Engineer: The target is an archaeal PadR-family transcription regulator domain: MYFNIIKELYKDDLLKIKMMKMSEMEEELVRGVIRNLSRLIILWILRQESRSGYNVLKEMQRLTEQKFHPGIVYPLLYELEDETFISGEWVRKNKRRIKRYTITEKGKELLNRLHRLFEFPMKEILHDFLSNKNS

The starting nanobody, numbered sequentially like the target, is: QVQLVEYGGGSVQAGGYLRLSCVASGSISSVDYYGWYRQAPGKERELVASIGRDGDTYYADSVKGRFTISRDNAKNTVYLQMNSLKPEDTAVYYCAAIFPRDDGAMYWGQGTQVTVSS

Predicted structure:
């Protein structure tokens, strides 16, 4: 079975499509991992301190080195709030209201649960955090 | 306290065009970002295009070169020109207003149906 899959991939037409798709697949994989972890990243950011949606957006871009539009981030904040993993509070500032998000106990428990479920969570992040003994 | 109403939906044949508009009203001085989203039956709502106050735009890959977002700040209106429509563009289209810096909030319209038949 494994060998048959390789033979199919190396056919002339499939090889062309596979080569282009592998490049697109690499970009899609990175973006997919970031999107799948976006909710986790938001929870982690808000566990550090309460923040406005704008500050969450800025922190996500800093941590992931990915460009995020408000049109992508704000629906995620809305979903997390609707599921009560975070809570939004309107705080008055002059004549305006600013929505500040805070992680809930449910959100903290989800974050802890995901941490425990990963055998080797965030290998790249963990590697950087734990510092080699040589550092 | 921001209300959004979409206009311009309808049925067209593949290869056709439609222009959607969305009028924002309520306690606003200016919308920071507008977004157009769409949702087909059984699928998640997806961002189609967005435009910021400074005119910066974003387009989903599936619509680049076919759709154009624009805004008229004097009328508090955002537009989506949809050209070369495909049956895959069939969905309910939603307008959204996003205030990252001021309110930190997001508001949705009720949606308008777009149907593209082959």
């Amino acid at each position: 079975m494994y060998f048959n899959i390789i033979k199919e991939l190396y056919k002339d037409d499939l090889l062309k499509i596979k080569m282009m798709k592998m490049s697109e697949m690499e970009e899609e994989l990175v973006r997919g991992v970031i999107r799948n972890l976006s909710r986790l990243i938001i929870l982690w950011i808000l566990r550090q301190e309460s923040r406005s949606g704008y500050n969450v957006l800025k922190e996500m871009q800093r941590l992931t080195e990915q460009k995020f539009h408000p049109g992508i981030v704000y629906p995620l904040l809305y979903e997390l709030e609707d599921e009560t993993f975070i809570s939004g509070e309107w705080v008055r500032k002059n004549k305006r209201r600013i929505k500040r998000y805070t992680i809930t106990e449910k959100g903290k428990e989800l974050l802890n649960r995901l941490h425990r479920l990963f055998e080797f969570p965030m290998k790249e992040i963990l590697h950087d955090f734990l510092s080699n003994k040589n550092s | 306290q921001v209300q959004l109403v979409e206009y311009g939906g309808g049925s067209v044949q593949a290869g056709g065009y439609l222009r959607l508009s969305c009028v924002a009203s309520g306690s606003i001085s200016s919308v920071d970002y507008y977004g157009w989203y769409r949702q087909a039956p059984g699928k998640e709502r997806e961002l189609v295009a967005s435009i910021g106050r400074d005119g910066d735009t974003y387009y989903a890959d599936s619509v680049k070169g076919r759709f154009t977002i624009s805004r008229d700040n004097a009328k508090n209106t955002v537009y989506l020109q949809m050209n070369s429509l495909k049956p895959e563009d069939t969905a309910v289209y939603y307008c959204a207003a996003i205030f990252p810096r001021d309110d930190g909030a997001m508001y949705w319209g009720q949606g308008t149906q777009v149907t593209v038949s082959s």

Where does it sit?

Analyst: Against the target's helical stretch around Pro70, Gly71, Tyr74 and Pro75, with His69, Tyr54 and a strand region including Trp90 and Lys99 alongside. The binder uses both CDR loops and framework. All structures and binding effects here are model predictions, not experimental findings.

Engineer: What do the binder substitutions Pro100Glu, Gly104Met and Ala105Val do in CDR3?

Analyst: The variant is predicted to be deleterious, and its placement is uncertain. Pro100 originally rests against the target's Tyr54, Pro70 and Tyr74, a largely nonpolar patch that may not suit a charge.

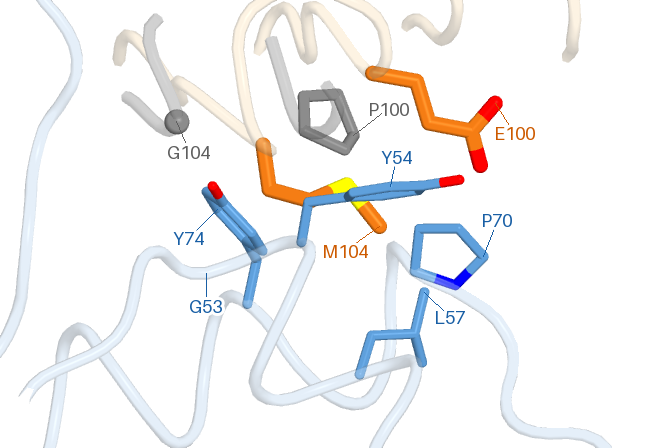
Gly104Met and Pro100Glu near the target's Tyr54, Pro70 and Tyr74, with old side chains gray, new ones orange and target residues blue. These views use one predicted model apiece and draw its polar contacts as dashes; the text follows the consensus of the predictions, so the two can differ.

Engineer: And Tyr33Lys, Asp102Asn and Ala105Leu?

Analyst: These are predicted to be deleterious, with no dependable arrangement of the complex. They remove a CDR1 ring touching the target's Pro70 and the charge pairing with its Arg96; either could matter.

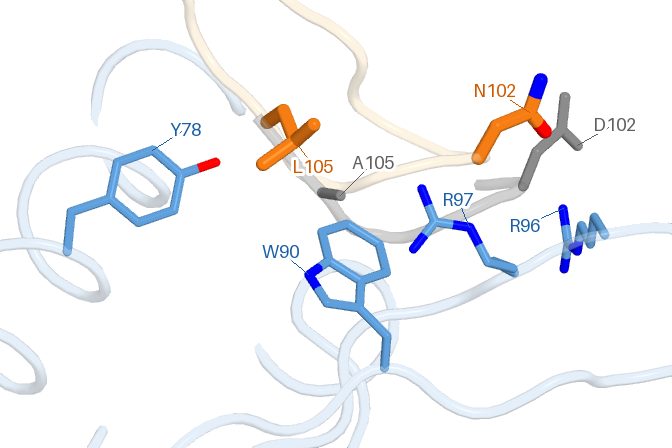
Asp102Asn and Ala105Leu near the target's Trp90 and Arg96.

Engineer: What about Tyr33Phe, Tyr58Phe and Arg101Gly?

Analyst: The prediction is deleterious, again without a reliable placement. The original residues touch the target's Pro70, His69 and Tyr54, respectively. Both rings survive, so lost hydroxyls or a floppier CDR3 might be responsible.

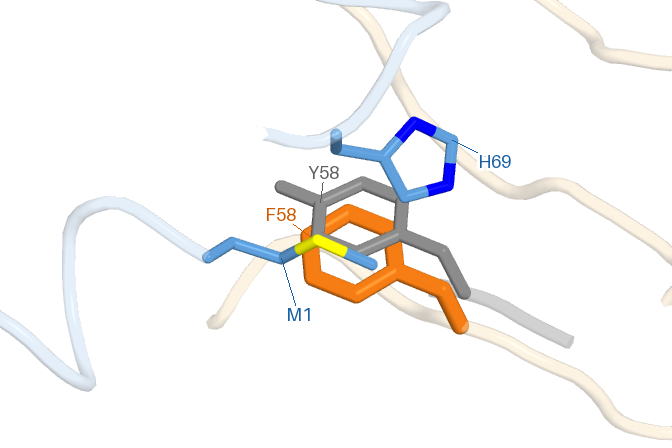
Tyr58Phe near the target's His69.

Engineer: Pro100Ile alone?

Analyst: It is predicted to be beneficial, giving the best design so far. Isoleucine keeps proline's contacts with the target's Tyr54, Pro70 and Tyr74, although binder Arg101 leaves Tyr54. The branched hydrocarbon may fill this patch better.

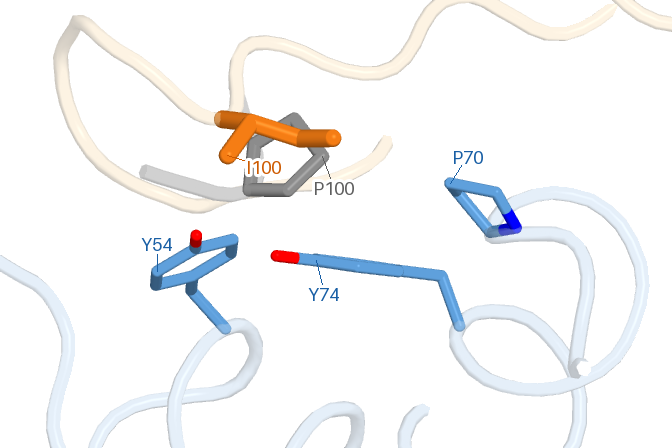
Pro100Ile beside the target's Tyr54, Pro70 and Tyr74.

Engineer: On that design, what of Gly52Tyr, Ile98Leu and Ala105Leu?

Analyst: This combination is predicted to be deleterious. Leu98 retains the target's Pro70 and Tyr74, but Tyr52 finds no stable partner and Leu105 only grazes its Tyr78. Binder Met106 and Trp108 lose contact with the target's Tyr74 and Pro75, respectively.

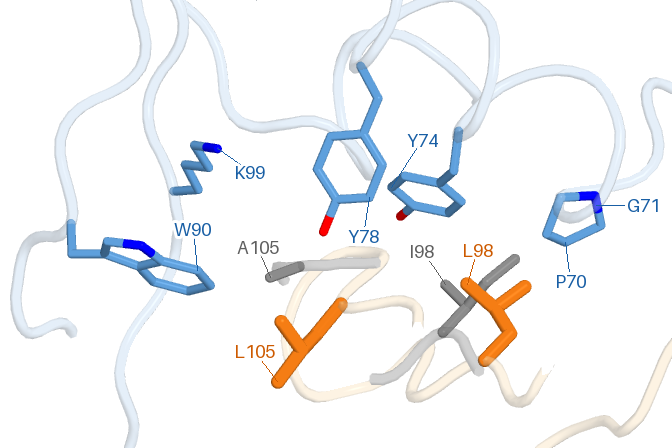
Ile98Leu and Ala105Leu near the target's Pro70, Tyr74 and Tyr78.

Engineer: How about Tyr33Leu, Tyr58Phe and Ile98Phe?

Analyst: They are predicted to be strongly deleterious, leaving the binder's position unresolved. Phenylalanine could be too bulky where Ile98 meets the target's Pro70 and Tyr74, though both tyrosines contacting its His69 also change.

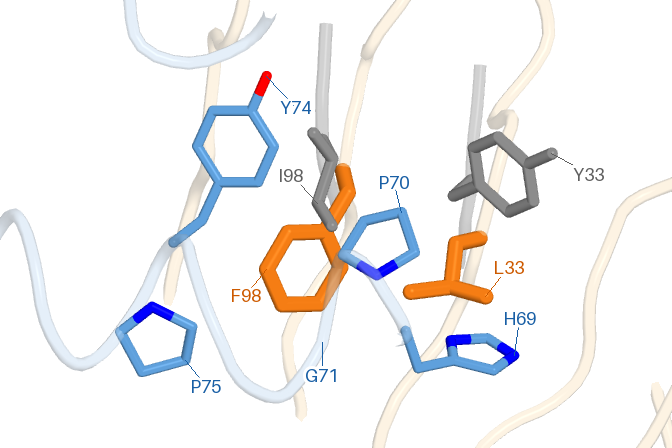
Ile98Phe and Tyr33Leu near the target's His69, Pro70 and Tyr74.

Engineer: Tyr33Lys, Asp56His and Met106Tyr?

Analyst: A strongly deleterious effect is predicted, and no trustworthy complex emerges. Asp56 has no lasting target contact, so likelier causes are lysine beside the target's His69 and Pro70, or a rigid ring replacing flexible methionine against its Tyr74 and Pro75.

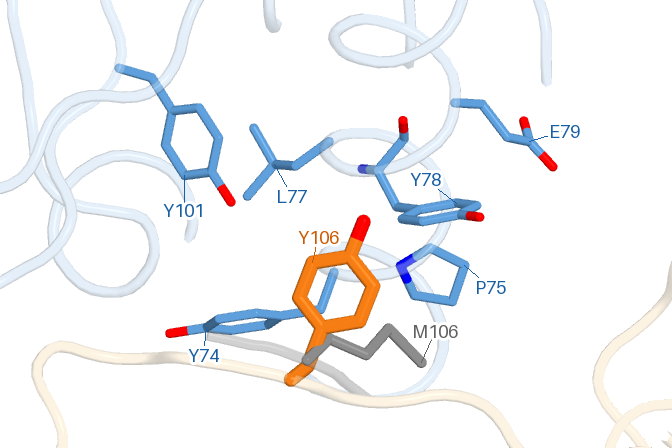
Met106Tyr near the target's Tyr74 and Pro75, with the variant laid onto the earlier design's pose.

Engineer: What happens with Ser50Thr, Ile100Ala and Gly104Asp?

Analyst: The set is predicted to be strongly deleterious, with uncertain geometry. Alanine probably underfills the patch Ile100 covers, and threonine may disturb Ser50's hydrogen bond to the target's His69.

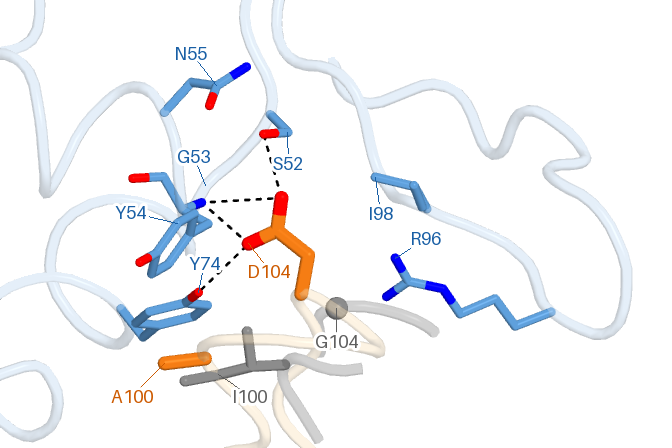
Gly104Asp and Ile100Ala near the target's Gly53, Tyr54 and Tyr74.

Engineer: And Tyr34Ile, Ile98Leu and Ala105Leu?

Analyst: This variant is predicted to be beneficial and becomes the best design so far. Leu105 lies against the target's Trp90, which alanine only brushes. Leu98 keeps the target's Pro70 and Tyr74, while Ile100 loses its Tyr54 and Tyr74 contacts. Both leucines also appear in the deleterious Gly52Tyr combination, so context matters. Position 34 has no stable target contact before or after, so any effect is probably indirect.

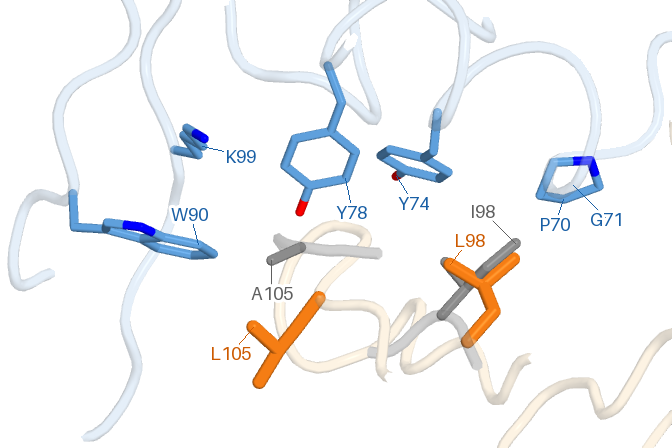
Ile98Leu and Ala105Leu near the target's Pro70, Tyr74 and Trp90.

Engineer: From there, Tyr33Asn, Asp102Val and Gly104Leu?

Analyst: Together they are predicted to be strongly deleterious, with no convincing placement. Gly104's backbone hydrogen-bonds to the target's Tyr78, and leucine might distort that geometry. Asparagine also offers less surface than Tyr33 to the target's His69 and Pro70.

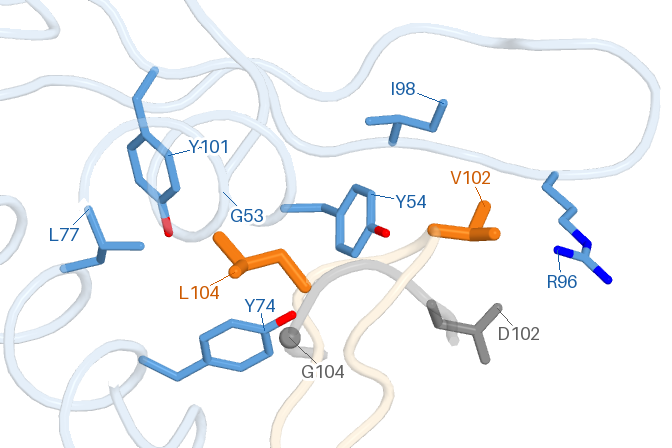
Gly104Leu and Asp102Val near the target's Tyr54, Tyr74 and Arg96.

Engineer: What about Arg101Glu, Asp102Met and Asp103Leu?

Analyst: The predicted effect is strongly deleterious. Asp103 hydrogen-bonds to the target's Tyr74 and the backbone of its Gly53, Tyr54 and Lys99. Leucine's side chain cannot, and it lies against the target's Trp90 instead. This loss is the likeliest cause, since positions 101 and 102 have little contact either way.

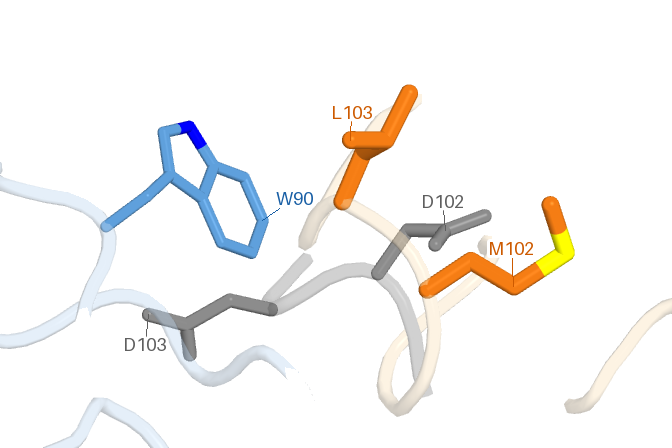
Asp103Leu and Asp102Met near the target's Trp90, with the old binder laid onto the new pose.

Engineer: Tyr58Trp by itself?

Analyst: That is predicted to be neutral and is not carried forward. Either ring touches the target's His69 and Ile72 from CDR2, so the extra bulk apparently adds little.

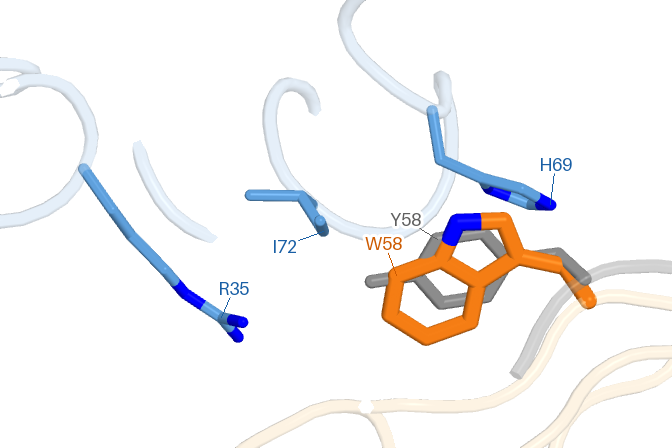
Tyr58Trp beside the target's His69 and Ile72.

Engineer: And Gly52Tyr alone?

Analyst: It is predicted to be deleterious, despite a new hydrogen bond from CDR2 to the target's His69. Binder Tyr33 shifts from the target's Pro70 to Gly71, and binder Asp61 loses a salt bridge with its Arg31. The two tyrosines may crowd each other.

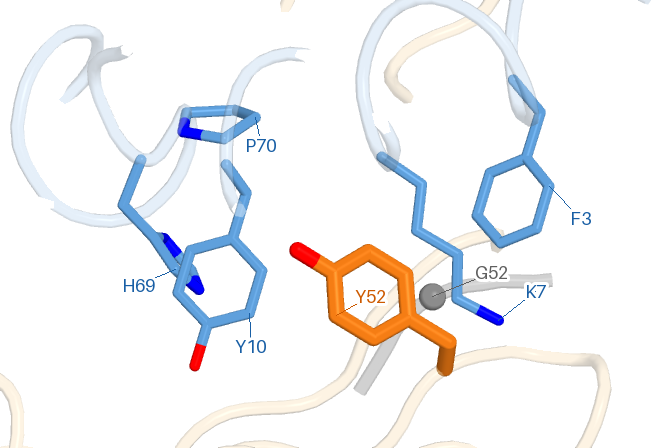
Gly52Tyr near the target's His69 and Pro70.

Engineer: Ser50Tyr, Tyr58Asp and Gly104Pro?

Analyst: These are predicted to be strongly deleterious, and the complex is poorly defined. They replace the serine bonded to the target's His69 and the ring covering its His69 and Ile72. Proline also restricts the backbone that bonds to its Tyr78.

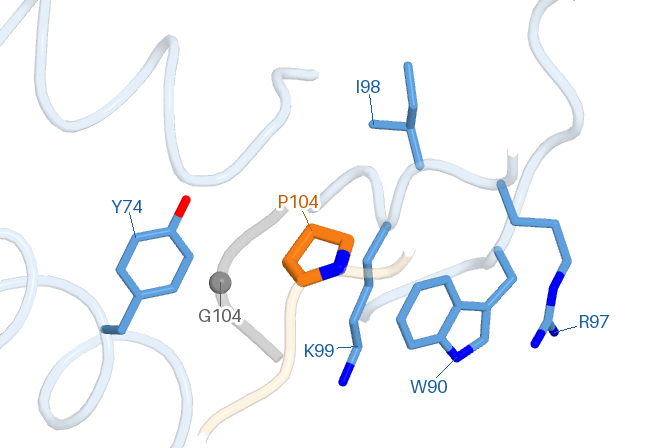
Gly104Pro near the target's Tyr74, Trp90 and Lys99.

Engineer: How do Ser30Gly, Tyr33Leu and Gly52Tyr fare?

Analyst: They are predicted to be beneficial, making this the best design so far. Leu33 keeps the target's His69 but gives up Pro70, while Tyr52 lightly touches both. Position 30 stays without a stable contact. Smaller leucine may make room for Tyr52, which would fit both deleterious results with Tyr33 present, but no substitution can be credited alone.

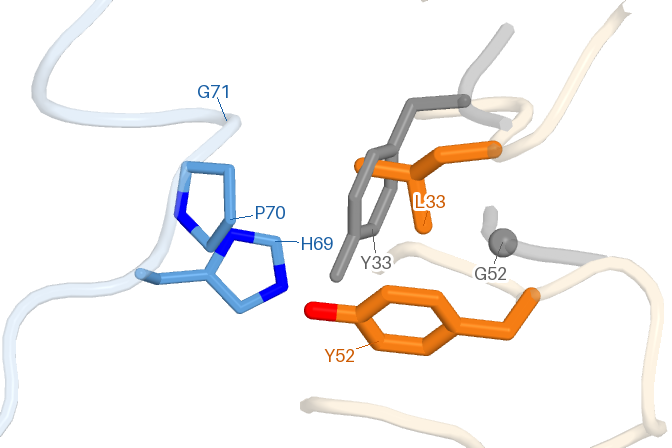
Tyr33Leu and Gly52Tyr near the target's His69 and Pro70.

Engineer: On that background, Arg101His, Asp103Val and Gly104Asp?

Analyst: The variant is predicted to be strongly deleterious. Valine forfeits Asp103's hydrogen bonds. Asp104 picks up those to the target's Gly53 and Tyr74, and His101 touches its Tyr54, but the bonds to its Tyr54 and Lys99 backbone are not replaced. Moving the carboxylate one position appears insufficient.

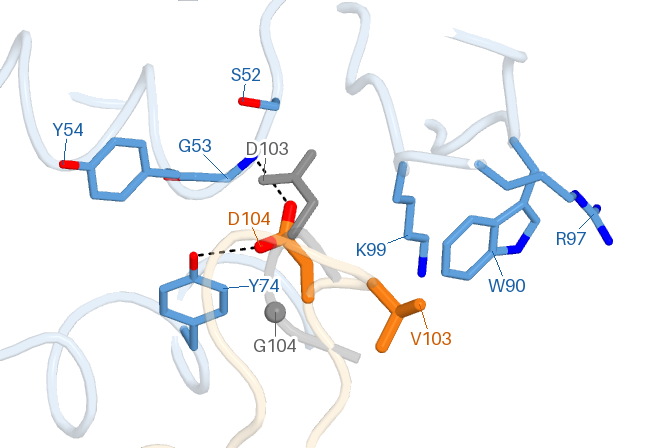
Asp103Val and Gly104Asp near the target's Gly53, Tyr54, Tyr74 and Lys99.

Engineer: What does Leu98Asn do?

Analyst: This substitution is predicted to be strongly deleterious, leaving no reliable placement. Leucine sits against the target's Pro70 and Tyr74. An amide of similar size probably pays for shedding water there without finding hydrogen-bond partners.

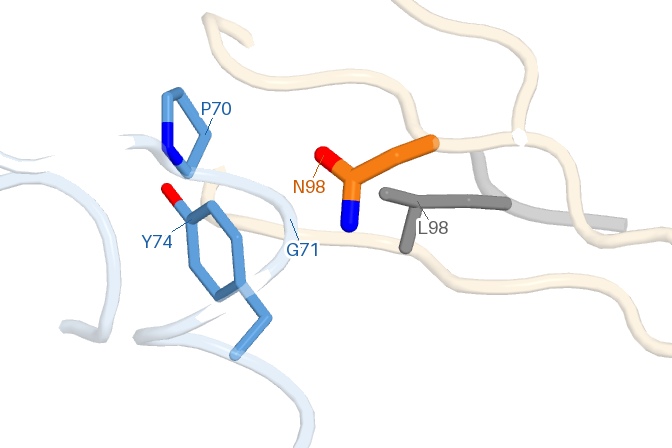
Leu98Asn near the target's Pro70, Gly71 and Tyr74.

Engineer: Which design is best overall?

Analyst: The one combining Ser30Gly, Tyr33Leu, Tyr34Ile, Gly52Tyr, Ile98Leu, Pro100Ile and Ala105Leu. It is predicted to be far better than the start, with moderate confidence in its interface: QVQLVEYGGGSVQAGGYLRLSCVASGSISGVDLIGWYRQAPGKERELVASIYRDGDTYYADSVKGRFTISRDNAKNTVYLQMNSLKPEDTAVYYCAALFIRDDGLMYWGQGTQVTVSS

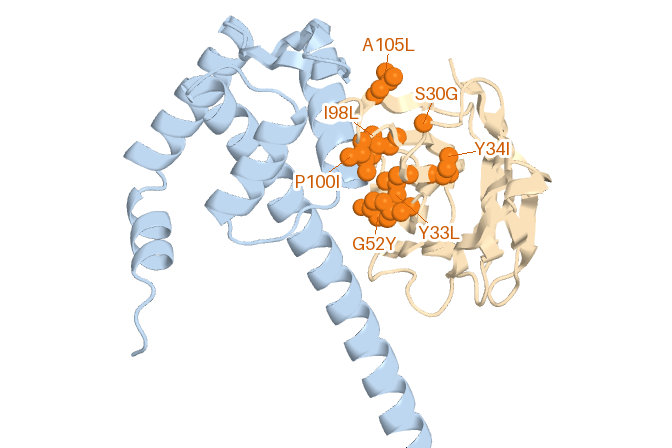
The whole final complex, with the target pale blue, the binder pale orange and side chains differing from the start as orange spheres.

Engineer: So what does this target want from a binder?

Analyst: The predictions favor aliphatic side chains at binder positions 98 and 100, over the target's Pro70 and Tyr74 patch; single substitutions support this directly. Combined changes suggest keeping Asp103 for its hydrogen bonds, Gly104 for its backbone bond to the target's Tyr78, and Leu105 against its Trp90.

Around the target's His69, they favor Ser50, tyrosine or tryptophan at 58, and Tyr52 only alongside Leu33 and Gly30. Framework Tyr37 and Leu47 cover the target's Gly71, Glu44 pairs with its Arg35 and Arg39, and CDR3 Met106 meets its Pro75 and Tyr78, though none is varied alone. The predictions argue against a polar residue at 98, a hydrophobic one at 103, and two tyrosines together at 33 and 52.